# Design review: a minibinder for glyoxylate reductase/hydroxypyruvate reductase

An arginine at the rim of a broad hydrophobic surface marked this site on glyoxylate reductase/hydroxypyruvate reductase from Endopterygota. The starting design, a helical minibinder of 63 residues, met it with acidic side chains. All structures and binding outcomes described here were computed by prediction rather than measured.

Target sequence: MGPQWLLGHDLRGSTVGIFGLGNIGQMIVKRLMGFEVRRFIYTGHSRKKAGDELGATFVSFDDLLEQSDFLVVAAPLNNETRGLFNDSVFDKMKKTAIFVNIARGQIVNTDSLVRALRNKKIFAAGLDVTDPEPLPPDHELLKLPNAEIIPHLGSATIKTRNDMSTIAAQNILNGLEGKPLVYPL

Starting binder: MSESEYEYLSKEEREEEAKVDFAVFLILYIYLSRRGGERGRRIARYLFRFFLLAMRRFLARNP

A model of the two together, with the target as the first chain:
Amino acid sequence: MGPQWLLGHDLRGSTVGIFGLGNIGQMIVKRLMGFEVRRFIYTGHSRKKAGDELGATFVSFDDLLEQSDFLVVAAPLNNETRGLFNDSVFDKMKKTAIFVNIARGQIVNTDSLVRALRNKKIFAAGLDVTDPEPLPPDHELLKLPNAEIIPHLGSATIKTRNDMSTIAAQNILNGLEGKPLVYPL
Amino acid sequence: MSESEYEYLSKEEREEEAKVDFAVFLILYIYLSRRGGERGRRIARYLFRFFLLAMRRFLARNP
Repeated sequence: MGPQWLLGHDLRGSTVGIFGLGNIGQMIVKRLMGFEVRRFIYTGHSRKKAGDELGATFVSFDDLLEQSDFLVVAAPLNNETRGLFNDSVFDKMKKTAIFVNIARGQIVNTDSLVRALRNKKIFAAGLDVTDPEPLPPDHELLKLPNAEIIPHLGSATIKTRNDMSTIAAQNILNGLEGKPLVYPL
Repeated sequence: MSESEYEYLSKEEREEEAKVDFAVFLILYIYLSRRGGERGRRIARYLFRFFLLAMRRFLARNP
């Protein structure tokens, strides 16, 4: 009955859906397996050998929307993906879904996302990117309690990044066990 | 990816790794803060503060 049990029962039973299983999408799957997330689905143009090797299931876009507890946008911006996440798409997502966009803000219709969050059509969103960038300071998206907007700050050095990942993982485990957190020096 | 493989990554590959780390952070942070109860919210605040400290140290080294 380790810390992973406490972290993991709801998360372990969750479906993580990846929109776009390129290099970034594949690495997200690999990292979340380290947190005992065990069910991954993805969609894109076609089924990928890398998805099979990771144990991720290729599904339709509608199945991705309907089945994902966490839906991560990792696809490139193009004519097919611009504005793809609109009102009808959010209406198909689970009410309990957490939407994460780390790709390009223009893949999401921002007004549709605001409506989905305000009306609790989805549970929450985490955004590394927005449209426009930057958001005006009075933008409604910045006022929503279930929207987390964390600007992308660029890459860390290899050593600093590895130390931060290890410390972050240990702090999640320590917090779940009631132990002191480890801070970088 | 192993630490030795990471050390040979190009700048573009390191930037992709940072995006991956931010996506994982966002997923865990939102999960803990919104579904983890009071204990989860406490852990999420510490995790968020941890990432802010890491970013400050990175920016201080690479102005």

That arginine, target Arg31, formed salt bridges with Glu17 and Asp21 on binder helix 2, which continued across the target's strands with helix 3 alongside. Each step applied one or more swaps to the baseline, the best design at that point.

## The flanks of the interface

Step 1, L52I, left predicted affinity about the same and was not kept. Neither leucine nor isoleucine at this helix 3 position held a consistent target contact, which may explain the indifference even though the binder shifted.

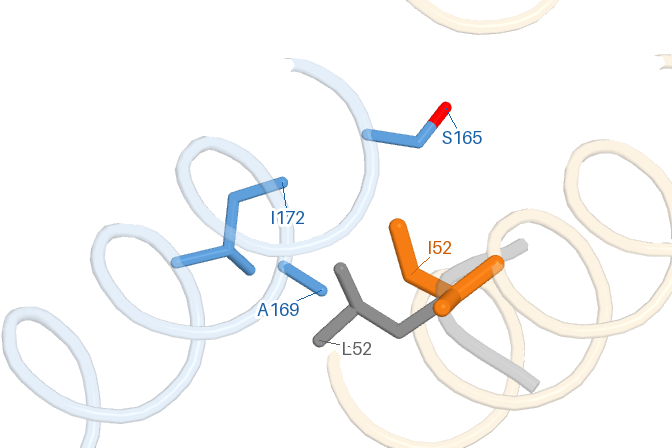
L52I near target Ser165, Ala169 and Ile172, with the old side chain in gray, the new one in orange and target residues in blue. In every panel, a dashed line is a polar contact in that particular model; the discussion ignores those that don't recur across predictions.

In step 2, A18F came out level in the prediction, and alanine stayed. Binder Ala18 on helix 2 had touched target Ser155, whereas phenylalanine lay against Leu153 and Gly154. The added nonpolar surface brought no evident benefit.

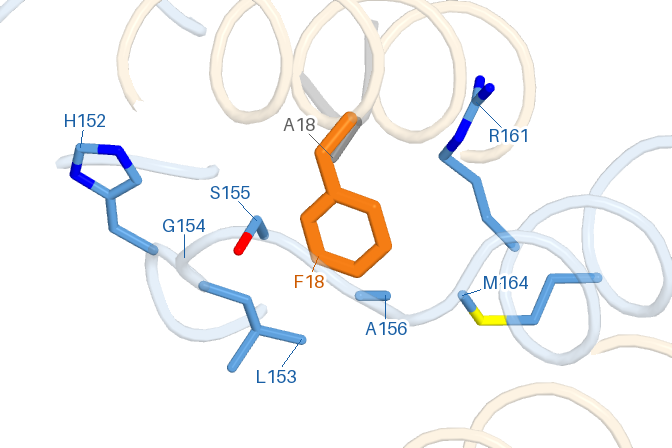
A18F beside target Leu153, Gly154 and Ser155.

## Helix 2 and the neighbouring helix 3

Step 3 combined L26E with R34Q and was predicted to weaken binding, so both were dropped. Binder Leu26 had rested on target Val100, Gly126 and Ile150, while binder Arg34 met Phe123 and hydrogen-bonded to the Pro145 backbone. The variant could not be placed reliably. Burying a carboxylate on a nonpolar surface was a plausible cause, but the swaps were not separated.

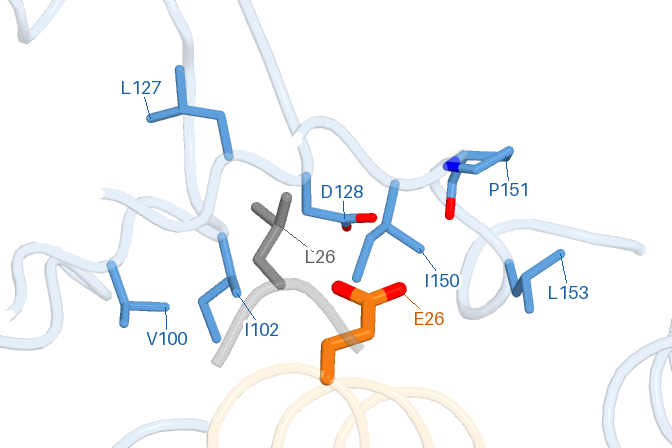
L26E among target Val100, Ile102, Leu127 and Ile150.

With A54V in step 4, predicted affinity hardly moved and the baseline stood. Binder Ala54 had only grazed target Met164, and valine found no lasting partner. As the binder shifted, its Leu32 reached target Leu6 and its Asp21 lost a salt bridge to Arg161, changes that may have offset each other.

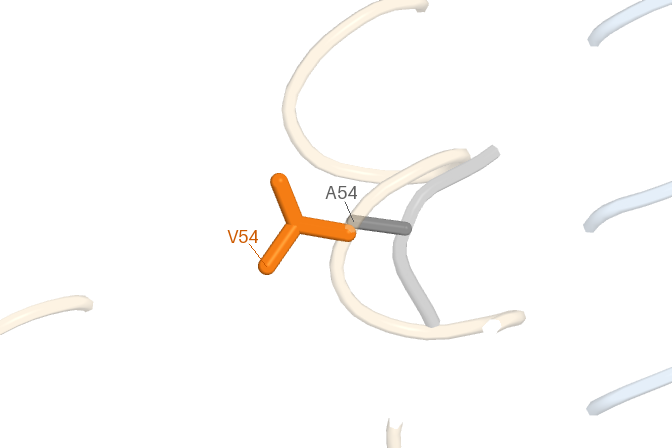
A54V, with no target residue near enough to be shown.

Step 5 made V20W, Y29R and I43L, giving a poorer predicted binder that was set aside. Binder Val20 had nestled among target Ile24, Met27, Ile28 and Arg31, while binder Tyr29 lay on Glu148 and binder Ile43 on Gly175. No dependable binding arrangement emerged. Tryptophan may have been too bulky against the target helix, although either of the other swaps could have contributed.

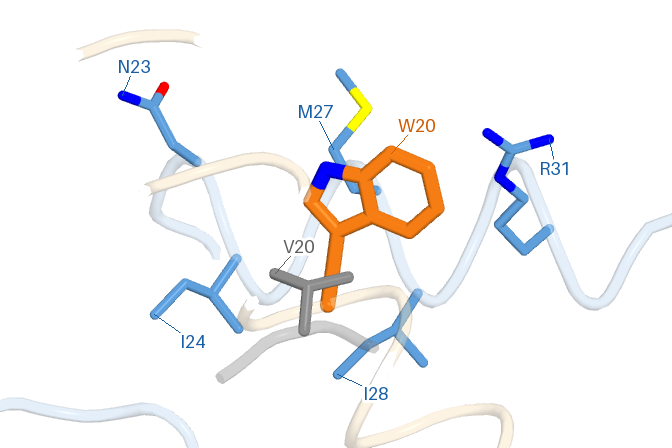
V20W facing target Ile24, Met27, Ile28 and Arg31.

Step 6 paired I27M with F50M and came out ahead in the prediction, so both entered the baseline. Binder Ile27 had touched target Phe70, and methionine also reached Val16 and Leu32. On helix 3, replacing Phe50 gave up packing against target Met164, Ile167 and Pro184. The pose moved, and binder Leu26 gained target Leu127. A long, flexible side chain at position 27 probably suited this hydrophobic recess, but neither swap was tested alone.

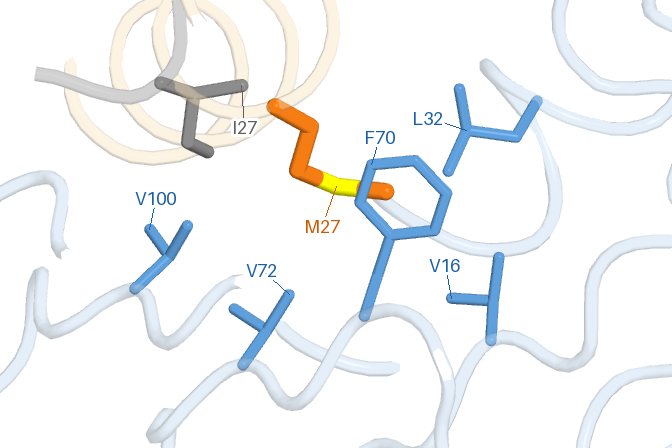
I27M among target Val16, Leu32, Phe70 and Val72.

## The two ends of helix 2

After R34M in step 7, predicted affinity was lower, and arginine was retained. Binder Arg34 had combined packing on target Phe123 with a hydrogen bond to the Pro145 backbone and a salt bridge to Glu148. Methionine touched target Phe123, Asn146 and Glu148 but replaced neither polar interaction, a likely reason for the decline. Binder Tyr31 also lost its hydrogen bond to the target Asp10 backbone as the pose changed.

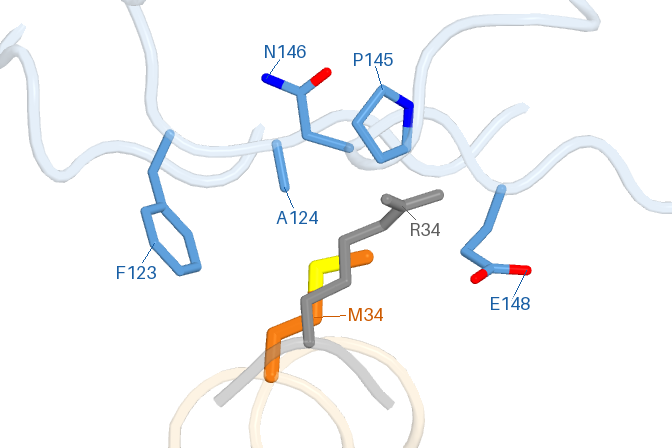
R34M near target Phe123, Pro145, Asn146 and Glu148.

Step 8, V20A, was predicted to strengthen binding and was carried forward. Alanine kept valine's contacts with target Met27 and Arg31 but gave up Ile24 and Ile28. The binder shifted, bringing its Glu16 against target Met27. The smaller side chain may have let the helices settle together more comfortably.

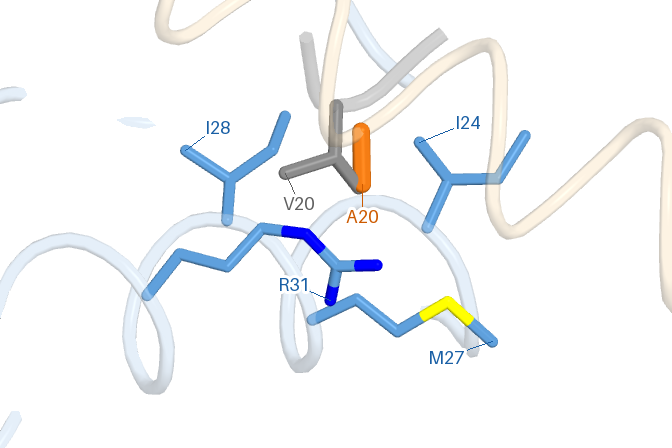
V20A against target Ile24, Met27, Ile28 and Arg31.

Step 9 introduced Y31F, L32Y and S33K, and predicted affinity increased, making this the baseline. Binder Phe31 stayed on target Asp10 and Phe70 but left Ile98, and binder Tyr32 lost the contact that leucine had made with Leu7. Where serine had lacked a partner, binder Lys33 formed a salt bridge with target Glu148. In the altered pose, binder Arg34 gave up its own bridge to that glutamate and binder Ile30 gained Ala125. The new charge pairing may have helped, but the gain could be assigned only to the group.

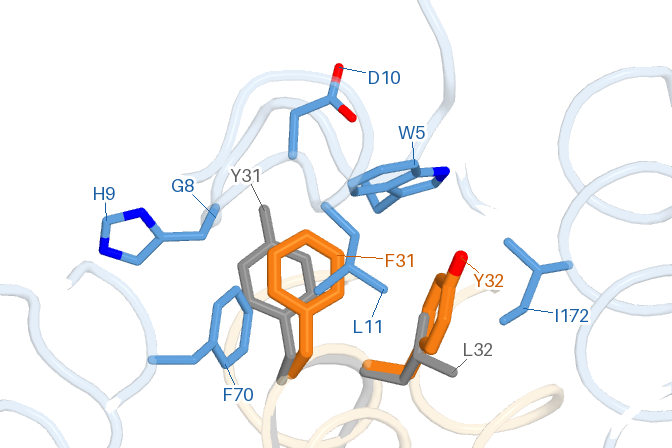
Y31F and L32Y near target Asp10, Leu11 and Phe70.

## The middle of helix 2 and the target's strands

With A23L in step 10, predicted affinity decreased sharply, and the swap was rejected. Binder Ala23 had fitted against target Ile28 and Ile102, and leucine additionally reached Val72 and Val100. However, the binder moved: its Lys19 lost the salt bridge to target Asp128, and its Met27 traded Val16 and Val72 for Val100. The extra bulk seemed to wedge the helix out of position, at a cost that new contacts did not repay.

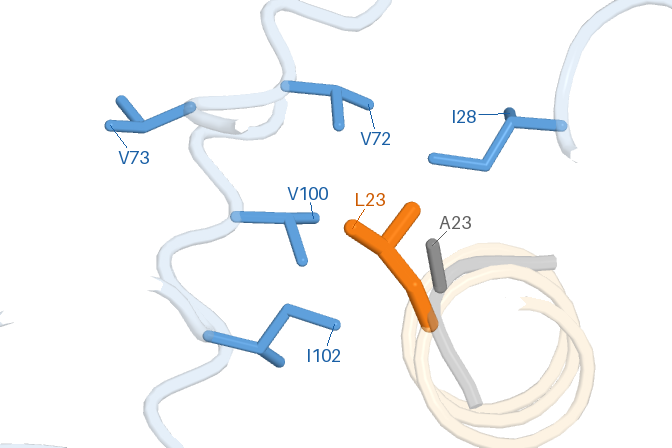
A23L among target Ile28, Val72, Val100 and Ile102.

Step 11, F22I, produced a better predicted binder and was adopted. Binder Phe22 had leaned on target Ile150, whereas isoleucine met Ile102, Asp128 and Leu153. With the accompanying shift, binder Glu15 paired with target Arg161 and binder Tyr46 touched Pro3. The compact, branched side chain probably fitted these target loops better than the ring.

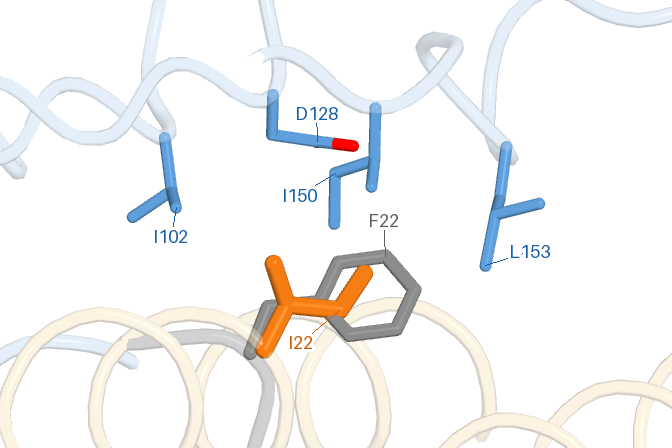
F22I beside target Ile102, Asp128, Ile150 and Leu153.

In step 12, I30R came out far behind in the prediction and was discarded. Binder Ile30 had lain against target Ile98 and Glu148, and the variant had no trustworthy placement. Despite the nearby glutamate, this position was probably too enclosed for a long, charged side chain.

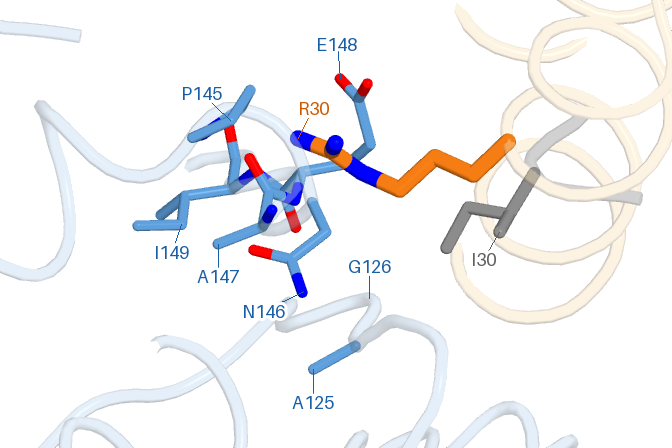
I30R near target Ala125, Gly126 and Glu148.

## Helix 3 and the edges of the strand surface

Step 13 combined Y46M and R56M with little change in predicted affinity, and neither was kept. Binder position 46 went from packing on target Pro3 to brushing Leu6, while position 56 exchanged a marginal contact with Ala169 for one with Met164. Target Arg161 lost both its salt bridge with binder Glu15 and its proximity to the like-charged binder Lys11, so lost attraction and relieved repulsion may have balanced.

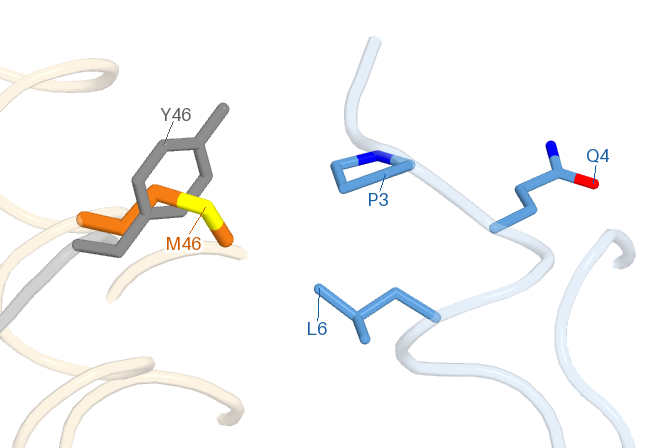
Y46M beside target Pro3, Gln4 and Leu6.

Step 14, R39E, lowered predicted affinity, leaving the baseline in place. Binder Arg39 had formed a salt bridge with target Asp10, whereas glutamate made no stable contact, as might be expected between like charges. Binder Arg35 took over Asp10 but lost its hydrogen bond to the target Thr96 backbone. The Arg161 interactions lost in step 13 disappeared again, so the disruption around Asp10 was the likelier cause.

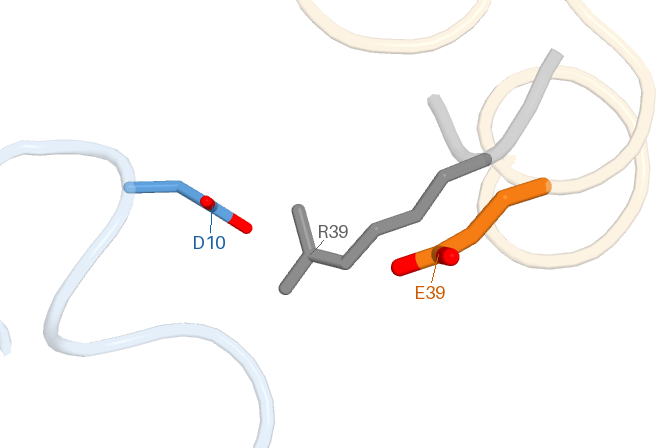
R39E next to target Asp10.

Step 15 made E3D and I30V, and predicted affinity was essentially unchanged, so neither advanced. Binder position 3 had no regular partner with either acid. Binder Val30 preserved the packing on target Ile98 and Glu148, suggesting that a smaller branched hydrophobe sufficed. Other contacts were traded, with binder Phe31 gaining Ile98 and binder Phe48 losing Ile172.

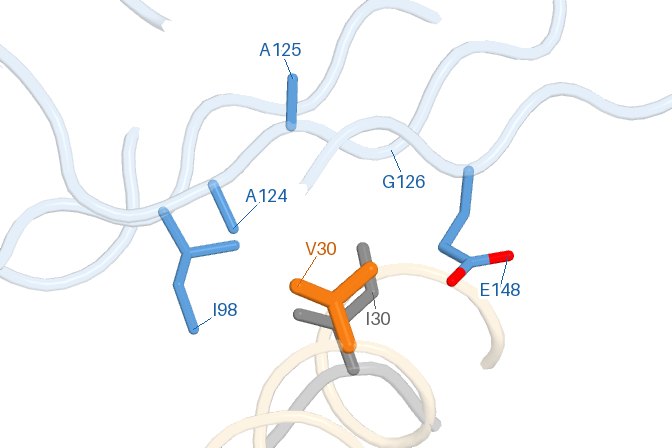
I30V against target Ile98, Ala125 and Glu148.

In step 16, Y46M with L52I came out about even in the prediction and was not retained. The binder lost the packing of Tyr46 on target Pro3 and of Leu52 on target Ile172, along with the same Arg161 interactions. These helix 3 contacts appeared dispensable.

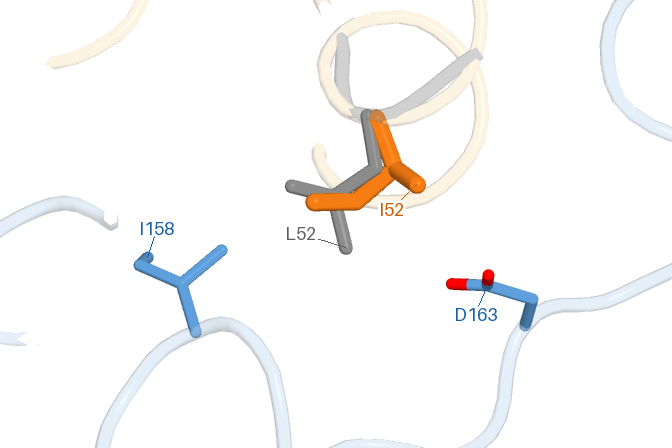
L52I with target Ile158 and Asp163.

## The whole interface

The best design was the baseline from step 11, carrying V20A, F22I, I27M, Y31F, L32Y, S33K and F50M. Its predicted affinity was far higher than that of the starting binder, and its interface was modelled with confidence.

Final binder: MSESEYEYLSKEEREEEAKADIAVFLMLYIFYKRRGGERGRRIARYLFRMFLLAMRRFLARNP

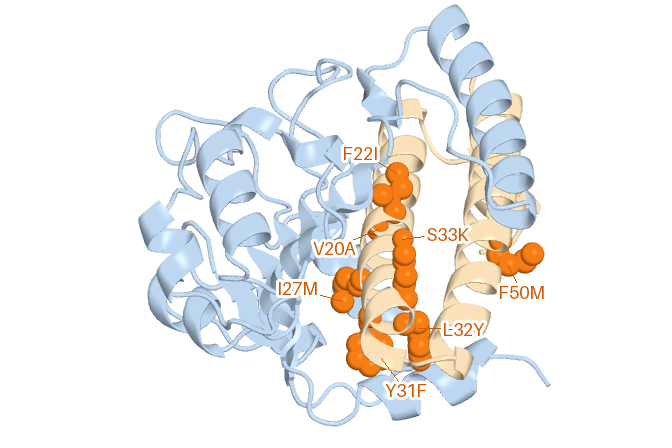
The final complex, with the target in pale blue, the binder in pale orange and side chains that differ from the start as orange spheres.

The predictions favored an interface carried by binder helix 2, with a nonpolar face of closely matched sizes. Alanine suited positions 20 and 23, isoleucine suited 22, and isoleucine or valine served at 30. Binder Leu26 and Met27 covered the target's hydrophobic strands, although the evidence for each came from combined swaps.

Around that face, the favored design placed acids at 17 and 21 against target Arg31, and bases at 19, 33 and 39 against target Asp128, Glu148 and Asp10, respectively. Binder Arg34 supplied a hydrogen bond to the target backbone, while helix 3 positions 46, 52, 54 and 56 tolerated the swaps tried. The predictions argued most strongly against bulk at 23 and a long, charged side chain at 30. They also disfavored removing the polar group at 34, reversing the charge at 39 and, less certainly, placing an acid at 26 or a large ring at 20.